Fitting a nanobody to a dTTP/UTP pyrophosphatase

The surface this nanobody covers is a stretch of beta strands bordered by helices and charged loops, with a few hydrophobic side chains among many polar ones. It belongs to a dTTP/UTP pyrophosphatase from Silvanigrellales, and the sequence used may be just one domain of the protein. Every structure and effect described here comes from comparing computed models, with nothing measured.

The target: MKSNNMTKIILASASPRRKQMLLASGIPFTVVVSNIDEVPKENEGGHDYVQRNAREKALAVNKQFKNGEFILSADTIVVTKEDKILEKPLNHDHAKSMLQMLSGNTHLVLSGYSIYQNNNEIITRVIETFVTFRNISNREIEAYIMTGEPFDKAGSYGIQGRAMGFIESVKGSYTNVMGLPLSHVLIDLEKFVGVETFSTLEDF

The starting nanobody: DVQLQESGGGLVQAGGSLRLSCAASGSIFDYGSSGWWRQAPGKEREFVARIILASITGLADSVKGRFTISIDSAENTLALQMNRLKPEDTAVYYCFAARGRDYWGQGTQVTVSS

Structure prediction before any mutation:
């Protein structure tokens, strides 16, 4: 088995949160920004959408590397139980509509992630987490929107921010809600890449 | 590894009913999500219905009021009751379950004649 300092893992994501989560795991890696068209196909459901995006991001980055590097990609969306994808809100009224829809309901956070090497897929998974909101008053929704926090977030909320008081329960991977199902990813990285997690914990 | 097997597909006249069933080779339906997707020729696979944590249901707008999803935990089966079928419901129907990883059935053909 190769040592961690000989294995090249590339995180194909610009997300600071994904970088932070993977850093906390004590795995050496570098970041390369992936650029793909993130547009759902007509009638494409959330599962197939995140799966396709994860694959496309990984392959696009992998094509830039010839030395057996392992590419880790991810994509994360919020979907309703009716499989409607919730985007970032366009404006105040859009954010209000989304939060009213989520209020008192269970929705899904889906992440697709892929591991590629030599332009070939090693693994792709779609991981779901169920998030249940308590009933949220219109006053609370308005107050939350006024913080500005919704406007760069799918589904108009962030789990670690001011919206944490809206969340009644989370079932499944909670890091998935932050953008990377870290437990699932680490199991697969150890299994398919052979890195040892937490091997550099004294550096954190 | 869990295997999913659909049954109950076939040919039916418009306005008729069919009941699809999906049997699992292992316990899968008590946690996570399960459901039915369908694919008509030349189209993307599309969502029909899901049941989350064996209790919370969601249905596509196109089938709301006509289709019902349910789990029989004792039989370890997932069912889709399809009423007032339309020609546009013609598709291959796939059973889906997720618990730690995704599982898909092989599909069953539903054909609705006008």
């Amino acid at each position: 088995m190769k040592s961690n300092n000989m294995t090249k893992i590339i995180l194909a994501s610009a997300s600071p949160r994904r970088k932070q989560m993977l850093l906390a795991s004590g795995i050496p890696f570098t970041v390369v920004v992936s650029n793909i068209d993130e547009v759902p196909k007509e009638n494409e459901g959330g599962h197939d959408y995140v799966q396709r995006n994860a694959r496309e991001k990984a392959l696009a980055v992998n094509k830039q590397f010839k030395n057996g590097e392992f590419i880790l990609s991810a994509d994360t969306i919020v979907v309703t139980k009716e499989d409607k994808i919730l985007e970032k809100p366009l404006n105040h009224d859009h954010a209000k509509s989304m939060l009213q829809m989520l209020s008192g309901n269970t929705h899904l956070v889906l992440s697709g992630y892929s591991i590629y090497q030599n332009n070939n897929e090693i693994i792709t998974r779609v991981i779901e987490t169920f998030v249940t909101f308590r009933n949220i008053s219109n006053r609370e929704i308005e107050a939350y929107i006024m913080t500005g926090e919704p406007f760069d977030k799918a589904g108009s909320y962030g789990i670690q921010g001011r919206a944490m008081g809206f969340i009644e329960s989370v079932k499944g991977s909670y890091t998935n809600v932050m953008g990377l199902p870290l437990s699932h990813v680490l199991i697969d990285l150890e299994k398919f890449v052979g890195v040892e997690t937490f091997s550099t914990l004294e550096d954190f | 590894d869990v295997q999913l097997q659909e049954s109950g597909g076939g040919l039916v006249q418009a306005g008729g009913s069919l009941r699809l069933s999906c049997a699992a080779s292992g316990s899968i339906f008590d946690y996570g999500s399960s459901g039915w997707w369908r694919q008509a020729p030349g189209k993307e696979r599309e969502f029909v219905a899901r049941i989350i944590l064996a209790s919370i249901t969601g249905l596509a707008d196109s089938v709301k009021g006509r289709f019902t999803i349910s789990i029989d935990s004792a039989e370890n089966t997932l069912a889709l009751q399809m009423n007032r079928l339309k020609p546009e419901d013609t598709a291959v129907y796939y059973c889906f379950a997720a618990r730690g990883r995704d599982y898909w059935g092989q599909g069953t053909q539903v054909t609705v004649s006008s």

Residues are numbered sequentially along each chain, without an antibody numbering scheme. The target's strands carry Glu128, Phe130 and Lys171, a neighboring loop carries Lys81, Glu82 and Asp83, and a helix presents His47 and Asp48. The binder meets them with its three variable loops, CDR1 to CDR3, and part of its framework. Each mutant is made from the running best, initially the starting nanobody, and compared with it.

The first mutant combines Tyr31 to Arg in CDR1 with Leu53 to Gly and Ile56 to Thr in CDR2. Modeling suggests that the binder loses a great deal of affinity, and no reliable complex emerges. Tyr31 only grazes the target, but Leu53 rests against the target's Phe130 and Lys171, and Ile56 against its Lys81 and Thr106. Stripping hydrophobic surface while adding a positive charge near Lys171 could be costly, though no single replacement can be blamed.

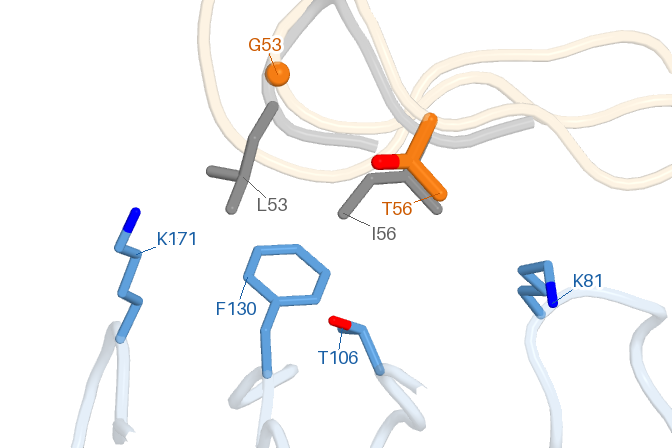
Ile56 to Thr and Leu53 to Gly, laid onto the earlier pose near the target's Lys81, Thr106, Phe130 and Lys171, with old side chains gray, new ones orange and target residues blue. The close-ups each come from a single predicted structure, whose polar contacts are dashed; some don't hold up in repeat predictions, and the text doesn't count them.

As a result of Leu53 to Lys alone, predicted affinity falls sharply. The model cannot place this mutant with any certainty. A lysine here would bring its positive charge close to the target's Lys171, so repulsion is a plausible cause.

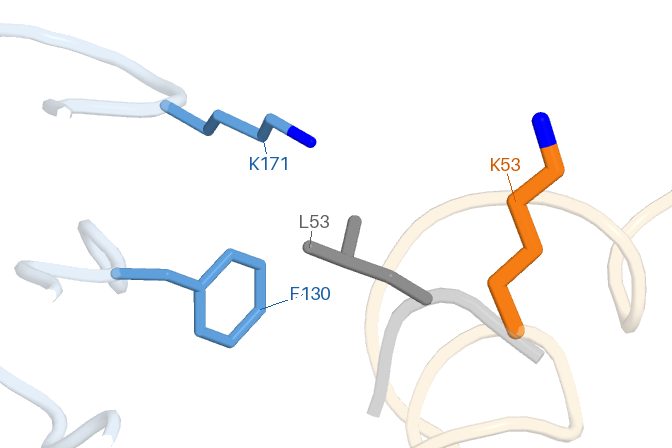
Leu53 to Lys, laid onto the earlier pose beside the target's Phe130 and Lys171.

For Arg50 to Lys in CDR2, the computed consequence is a large loss of binding, with no dependable docking. Arg50 forms a salt bridge with the target's Asp83, hydrogen bonds to the backbone of its Lys81 and lies against its Leu108. Lysine keeps the charge, but probably lacks the reach and the broad hydrogen-bonding tip needed to do all this at once. The starting design remains the running best.

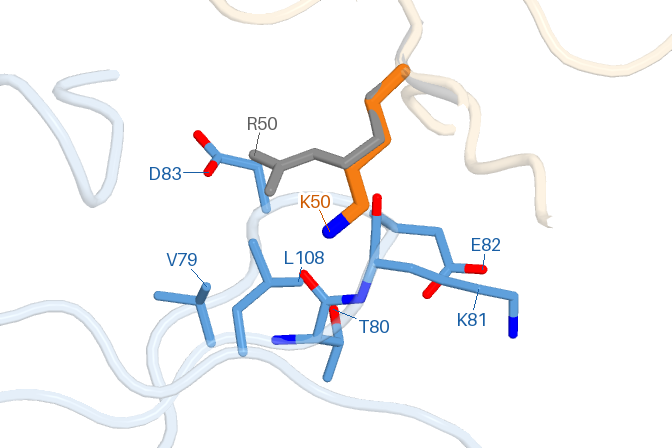
Arg50 to Lys, laid onto the earlier pose by the target's Val79 through Asp83 and Leu108.

Next comes Leu53 to Ser, which is predicted to bind more tightly than the running best. The binder trades leucine's contact with the target's Phe130 and Lys171 for a hydrogen bond to Lys171, and a neutral hydroxyl is a reasonable partner for that charged group. Elsewhere, the binder's Asp102 gains a hydrogen bond to the target's Gln51 while its Ile52 leaves the target's Lys81, so the benefit may not be purely local. Ser53 is carried forward.

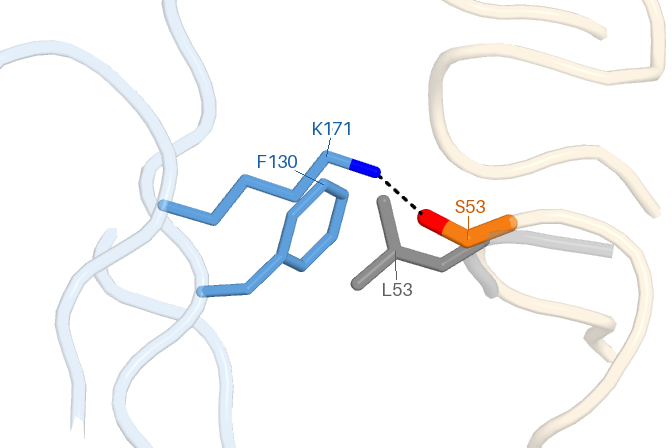
Leu53 to Ser with the target's Phe130 and Lys171.

Modeling suggests that with Tyr31 to Thr the binder gains affinity. The tyrosine only brushes the target's Phe130 and Lys171, and the threonine makes no lasting contact. The binder's Asp102 picks up a hydrogen bond to the target's His47, but Ser53 loses its bond to the target's Lys171 and Ile56 comes off the target's Lys81. These contacts do not clearly explain the gain. Thr31 joins the running best.

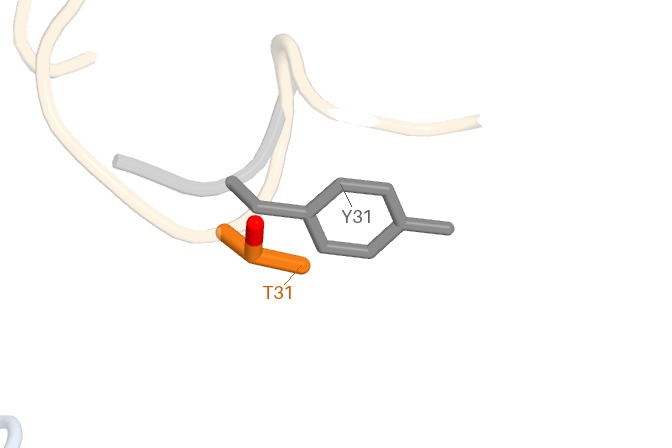
Tyr31 to Thr, with no target residue close enough to be drawn.

With Ser33 to Gly in CDR1, much of the predicted affinity is lost, and no convincing complex forms in the model. Ser33 hydrogen bonds to the target's Glu128 through both side chain and backbone, and sits against its Phe130. Glycine removes the hydroxyl and makes the backbone more flexible, either of which could unsettle this part of the interface.

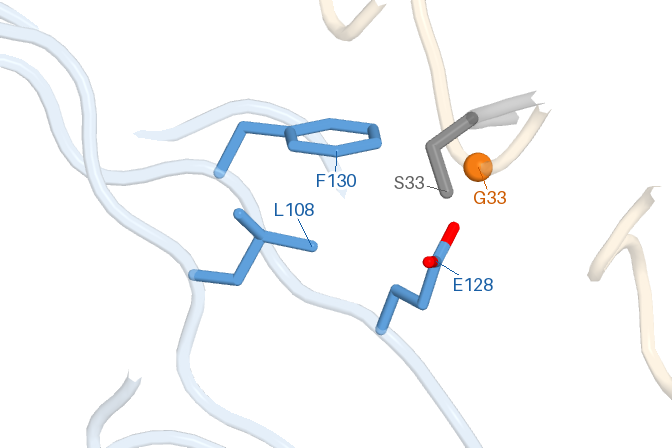
Ser33 to Gly, laid onto the earlier pose near the target's Leu108, Glu128 and Phe130.

Thr57 to Tyr in CDR2 comes out as a loss in modeled binding. Both side chains merely skim the target's Lys81 and Glu82, so the ring adds bulk without finding a partner. A salt bridge between the binder's Asp61 and the target's Lys84 also disappears, though that need not be the cause. Thr57 stays.

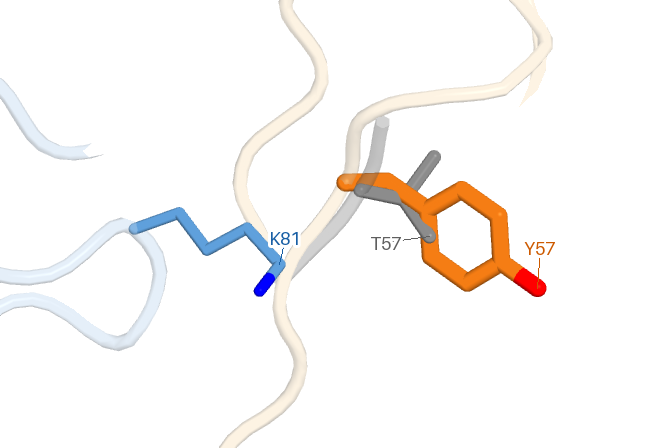
Thr57 to Tyr beside the target's Lys81.

Asp102 to Ser, in CDR3, probably binds more tightly than the running best, according to the model. The aspartate hydrogen bonds to the target's His47 and Gln51, but also sits close to the like charge of its Asp48. Serine gives up His47, keeps the bond to Gln51 and removes the charge, so relief of repulsion is the likely benefit. The binder's Asp61 loses its salt bridge here too, which suggests that bridge is dispensable. Ser102 is kept.

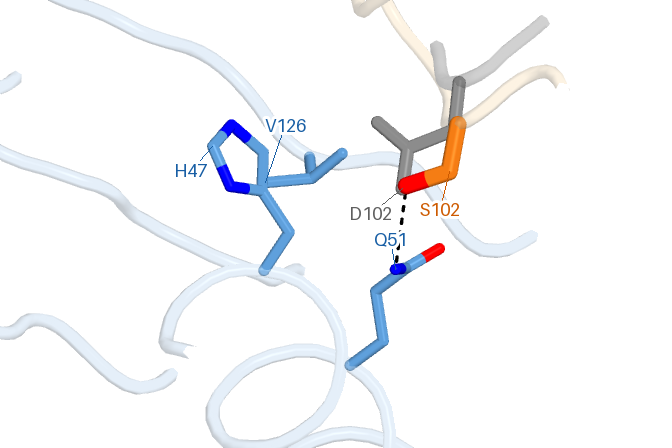
Asp102 to Ser with the target's His47, Gln51 and Val126.

Modeling suggests that Gly58 to Ser in CDR2 costs the binder a large share of its affinity, leaving its placement uncertain. Gly58 makes only glancing contact with the target's Lys81 and Glu82. There may be little room for a side chain in this particular pose, but the contacts alone do not account for so large an effect.

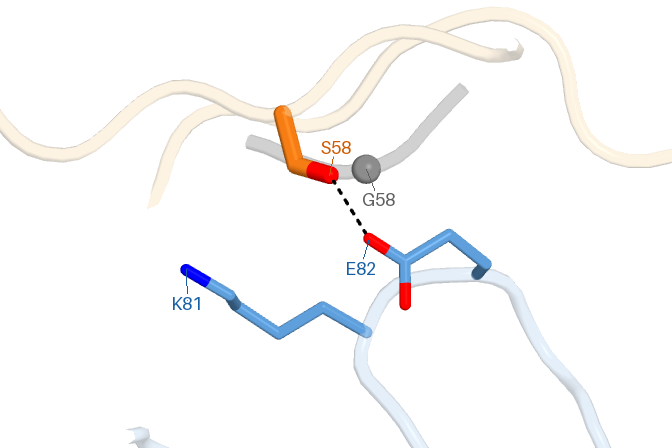
Gly58 to Ser near the target's Lys81 and Glu82.

As a result of Gly32 to Arg and Ser33 to Leu in CDR1, together with Arg50 to Ile, predicted affinity drops steeply. No trustworthy complex is found. Gly32 lies at the edge of the target's Glu128 and Phe130, where arginine adds considerable bulk, and the hydrophobic side chains at 33 and 50 cannot reproduce the polar bonds of the ones they replace. Any of the three could be responsible.

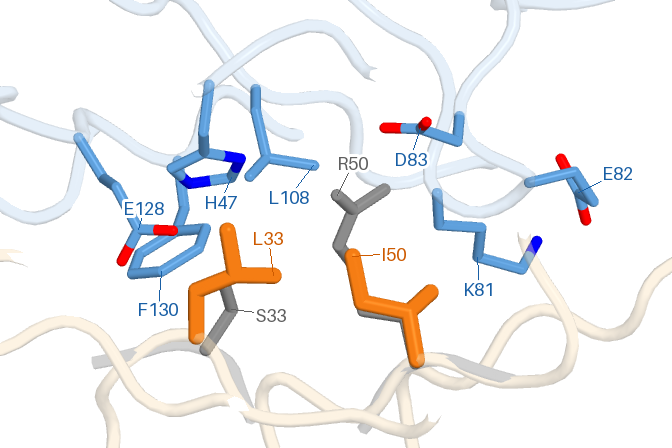
Arg50 to Ile and Ser33 to Leu, laid onto the earlier pose among the target's His47, Lys81 through Asp83, Leu108, Glu128 and Phe130.

For Arg50 to Ile by itself, the computed result is a large loss, again without a settled binding position. In the running best, Arg50 bonds to the backbone of the target's Thr80 and Lys81 and pairs with its Asp83. Isoleucine's side chain can do neither. Taken with the lysine mutant, this suggests the site needs arginine's shape as well as its charge.

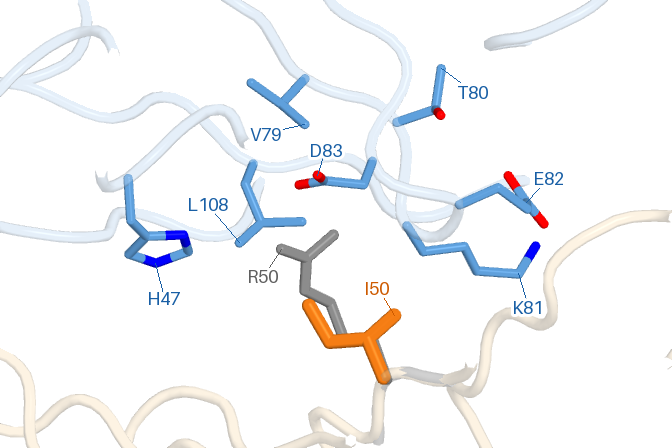
Arg50 to Ile, laid onto the earlier pose near the target's His47, Val79 through Asp83 and Leu108.

The reversal Ser53 to Leu is probably indistinguishable from the running best in predicted affinity. Ser53 has no persistent contact at this stage, whereas leucine returns to the target's Phe130 and Lys171, and the binder's Ile56 regains the target's Lys81. The extra contact brings no clear benefit, so serine's earlier advantage seems to depend on its surroundings. Ser53 stays.

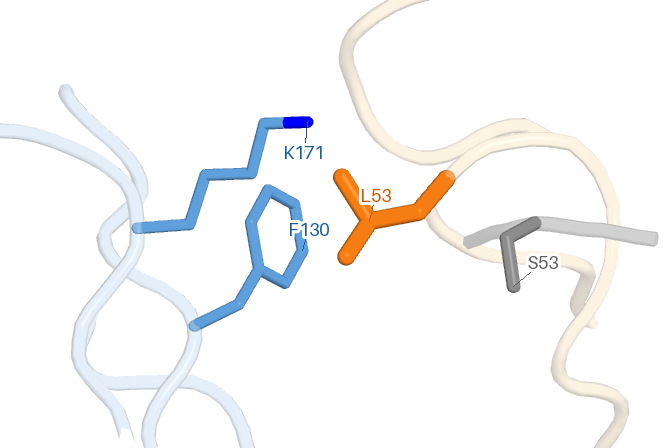
Ser53 to Leu with the target's Phe130 and Lys171.

Modeling suggests that with Thr31 to Leu, Ser53 to Leu and Ser102 to Thr together, the binder roughly retains its affinity. Position 31 stays clear of the target, Leu53 leans on the target's Phe130, and Thr102 exchanges the hydrogen bond to the target's Gln51 for contact with its His47. The binder's Ile52 and Ile56 also settle against the target's Thr106 and Lys81, respectively. These changes may be individually minor or may cancel, and none is carried forward.

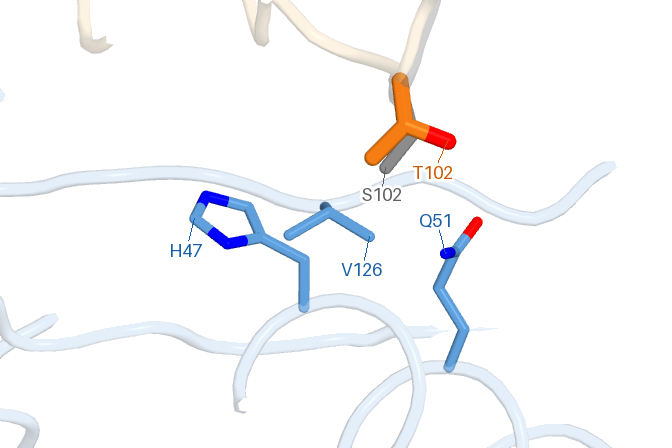
Ser102 to Thr with the target's His47, Gln51 and Val126.

As a result of Thr31 to Lys, Gly58 to Ser and, in CDR3, Arg101 to Ile, predicted affinity is gained. The binder shifts its pose. Where Arg101 only grazes the target's Thr124 and Val126, Ile101 nestles against its Arg125, Ile127 and His184, a pocket that plausibly suits a hydrophobic side chain better than another positive charge. Ser58 now hydrogen bonds to the target's Glu82, while Lys31 only brushes its Lys171.

The shift also draws in the framework: the binder's Asp1, Trp37 and Glu44 meet the target's Arg125, Asp83 and Lys41, respectively. In exchange, the binder gives up Ser33's backbone bond to Glu128, Phe47's contact with Asp83 and Arg50's bond to Thr80. Ser58 fared badly alone, so the new pose may be what accommodates it. No single replacement can take the credit, and all three enter the running best.

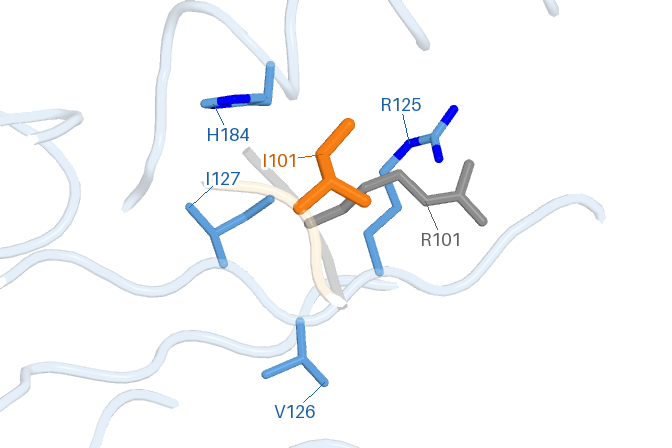
Arg101 to Ile, with the old binder laid onto the new pose, beside the target's Arg125, Val126, Ile127 and His184.

Ser53 to Leu, tried in this new setting, makes no appreciable difference to modeled binding. Serine's hydrogen bond to the target's Lys171, present again in this pose, gives way to leucine's contact with Phe130 and Lys171. The two appear to be worth about the same, and Ser53 is retained.

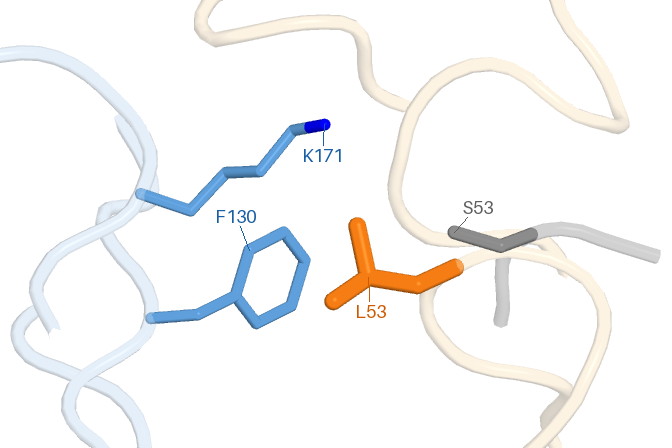
Ser53 to Leu in the shifted pose, next to the target's Phe130 and Lys171.

A mutant combining Lys31 to Val, Ser33 to Ile and, in CDR3, Ala98 to Arg is predicted to bind far more loosely than the running best. The model finds no credible arrangement for it. Lys31 is peripheral, but Ser33 sits against the target's Phe130 and Ala98 against its Glu128. Larger side chains may not fit there, even an arginine whose charge complements the glutamate, though the three effects cannot be separated.

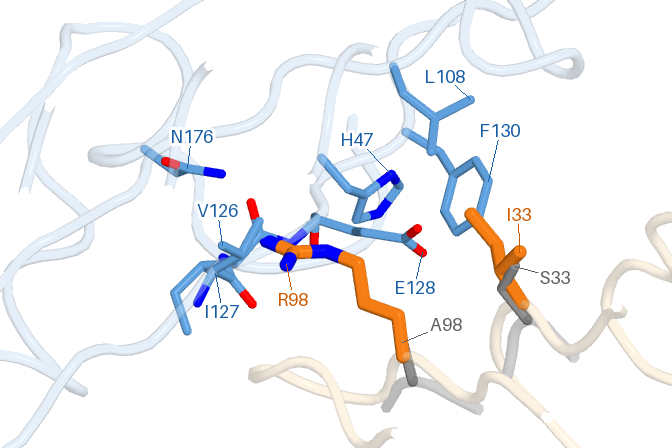
Ala98 to Arg and Ser33 to Ile, laid onto the earlier pose among the target's His47, Leu108, Val126 through Glu128, Phe130 and Asn176.

The best design overall carries Tyr31 to Lys, Leu53 to Ser, Gly58 to Ser, Arg101 to Ile and Asp102 to Ser. It is predicted to bind far better than the starting nanobody, and its interface is modeled with confidence.

Its sequence: DVQLQESGGGLVQAGGSLRLSCAASGSIFDKGSSGWWRQAPGKEREFVARIISASITSLADSVKGRFTISIDSAENTLALQMNRLKPEDTAVYYCFAARGISYWGQGTQVTVSS

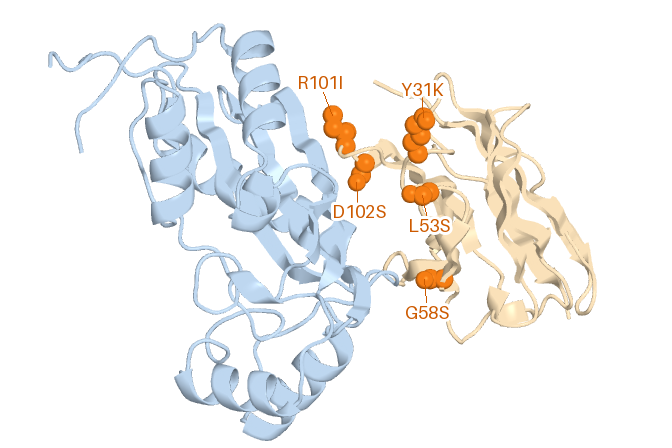
The whole final complex, with the target pale blue, the binder pale orange and side chains that differ from the start as orange spheres.

The predictions favor a binder that keeps arginine at 50 and serine at 33. In the final model, Arg50 bonds to the backbone of the target's Lys81 and now pairs with its Glu128, while Ser33 and Ile52 cover its Phe130. CDR3 lies along the target's strand, with the binder's Gly100 and Ser102 making backbone hydrogen bonds to Glu128 and Val126. Here the models favor a small Ala98, a small neutral residue at 102 and, together with Lys31 and Ser58, a hydrophobic Ile101. Around this core, the binder's Phe96 and Trp104 flank the target's His47, its Trp37 bonds to the target's Asp83, and its Arg45 and Asp1 pair with the target's Asp48 and Arg125, though none of those positions was varied.

Position 31 makes little contact and accepts several kinds of side chain, and 53 takes serine or leucine. The predictions argue against lysine at 53, aspartate at 102, tyrosine at 57, and every replacement tried at 33 or 50. They support serine at 58 only alongside its companion replacements, in the shifted pose where it bonds to the target's Glu82.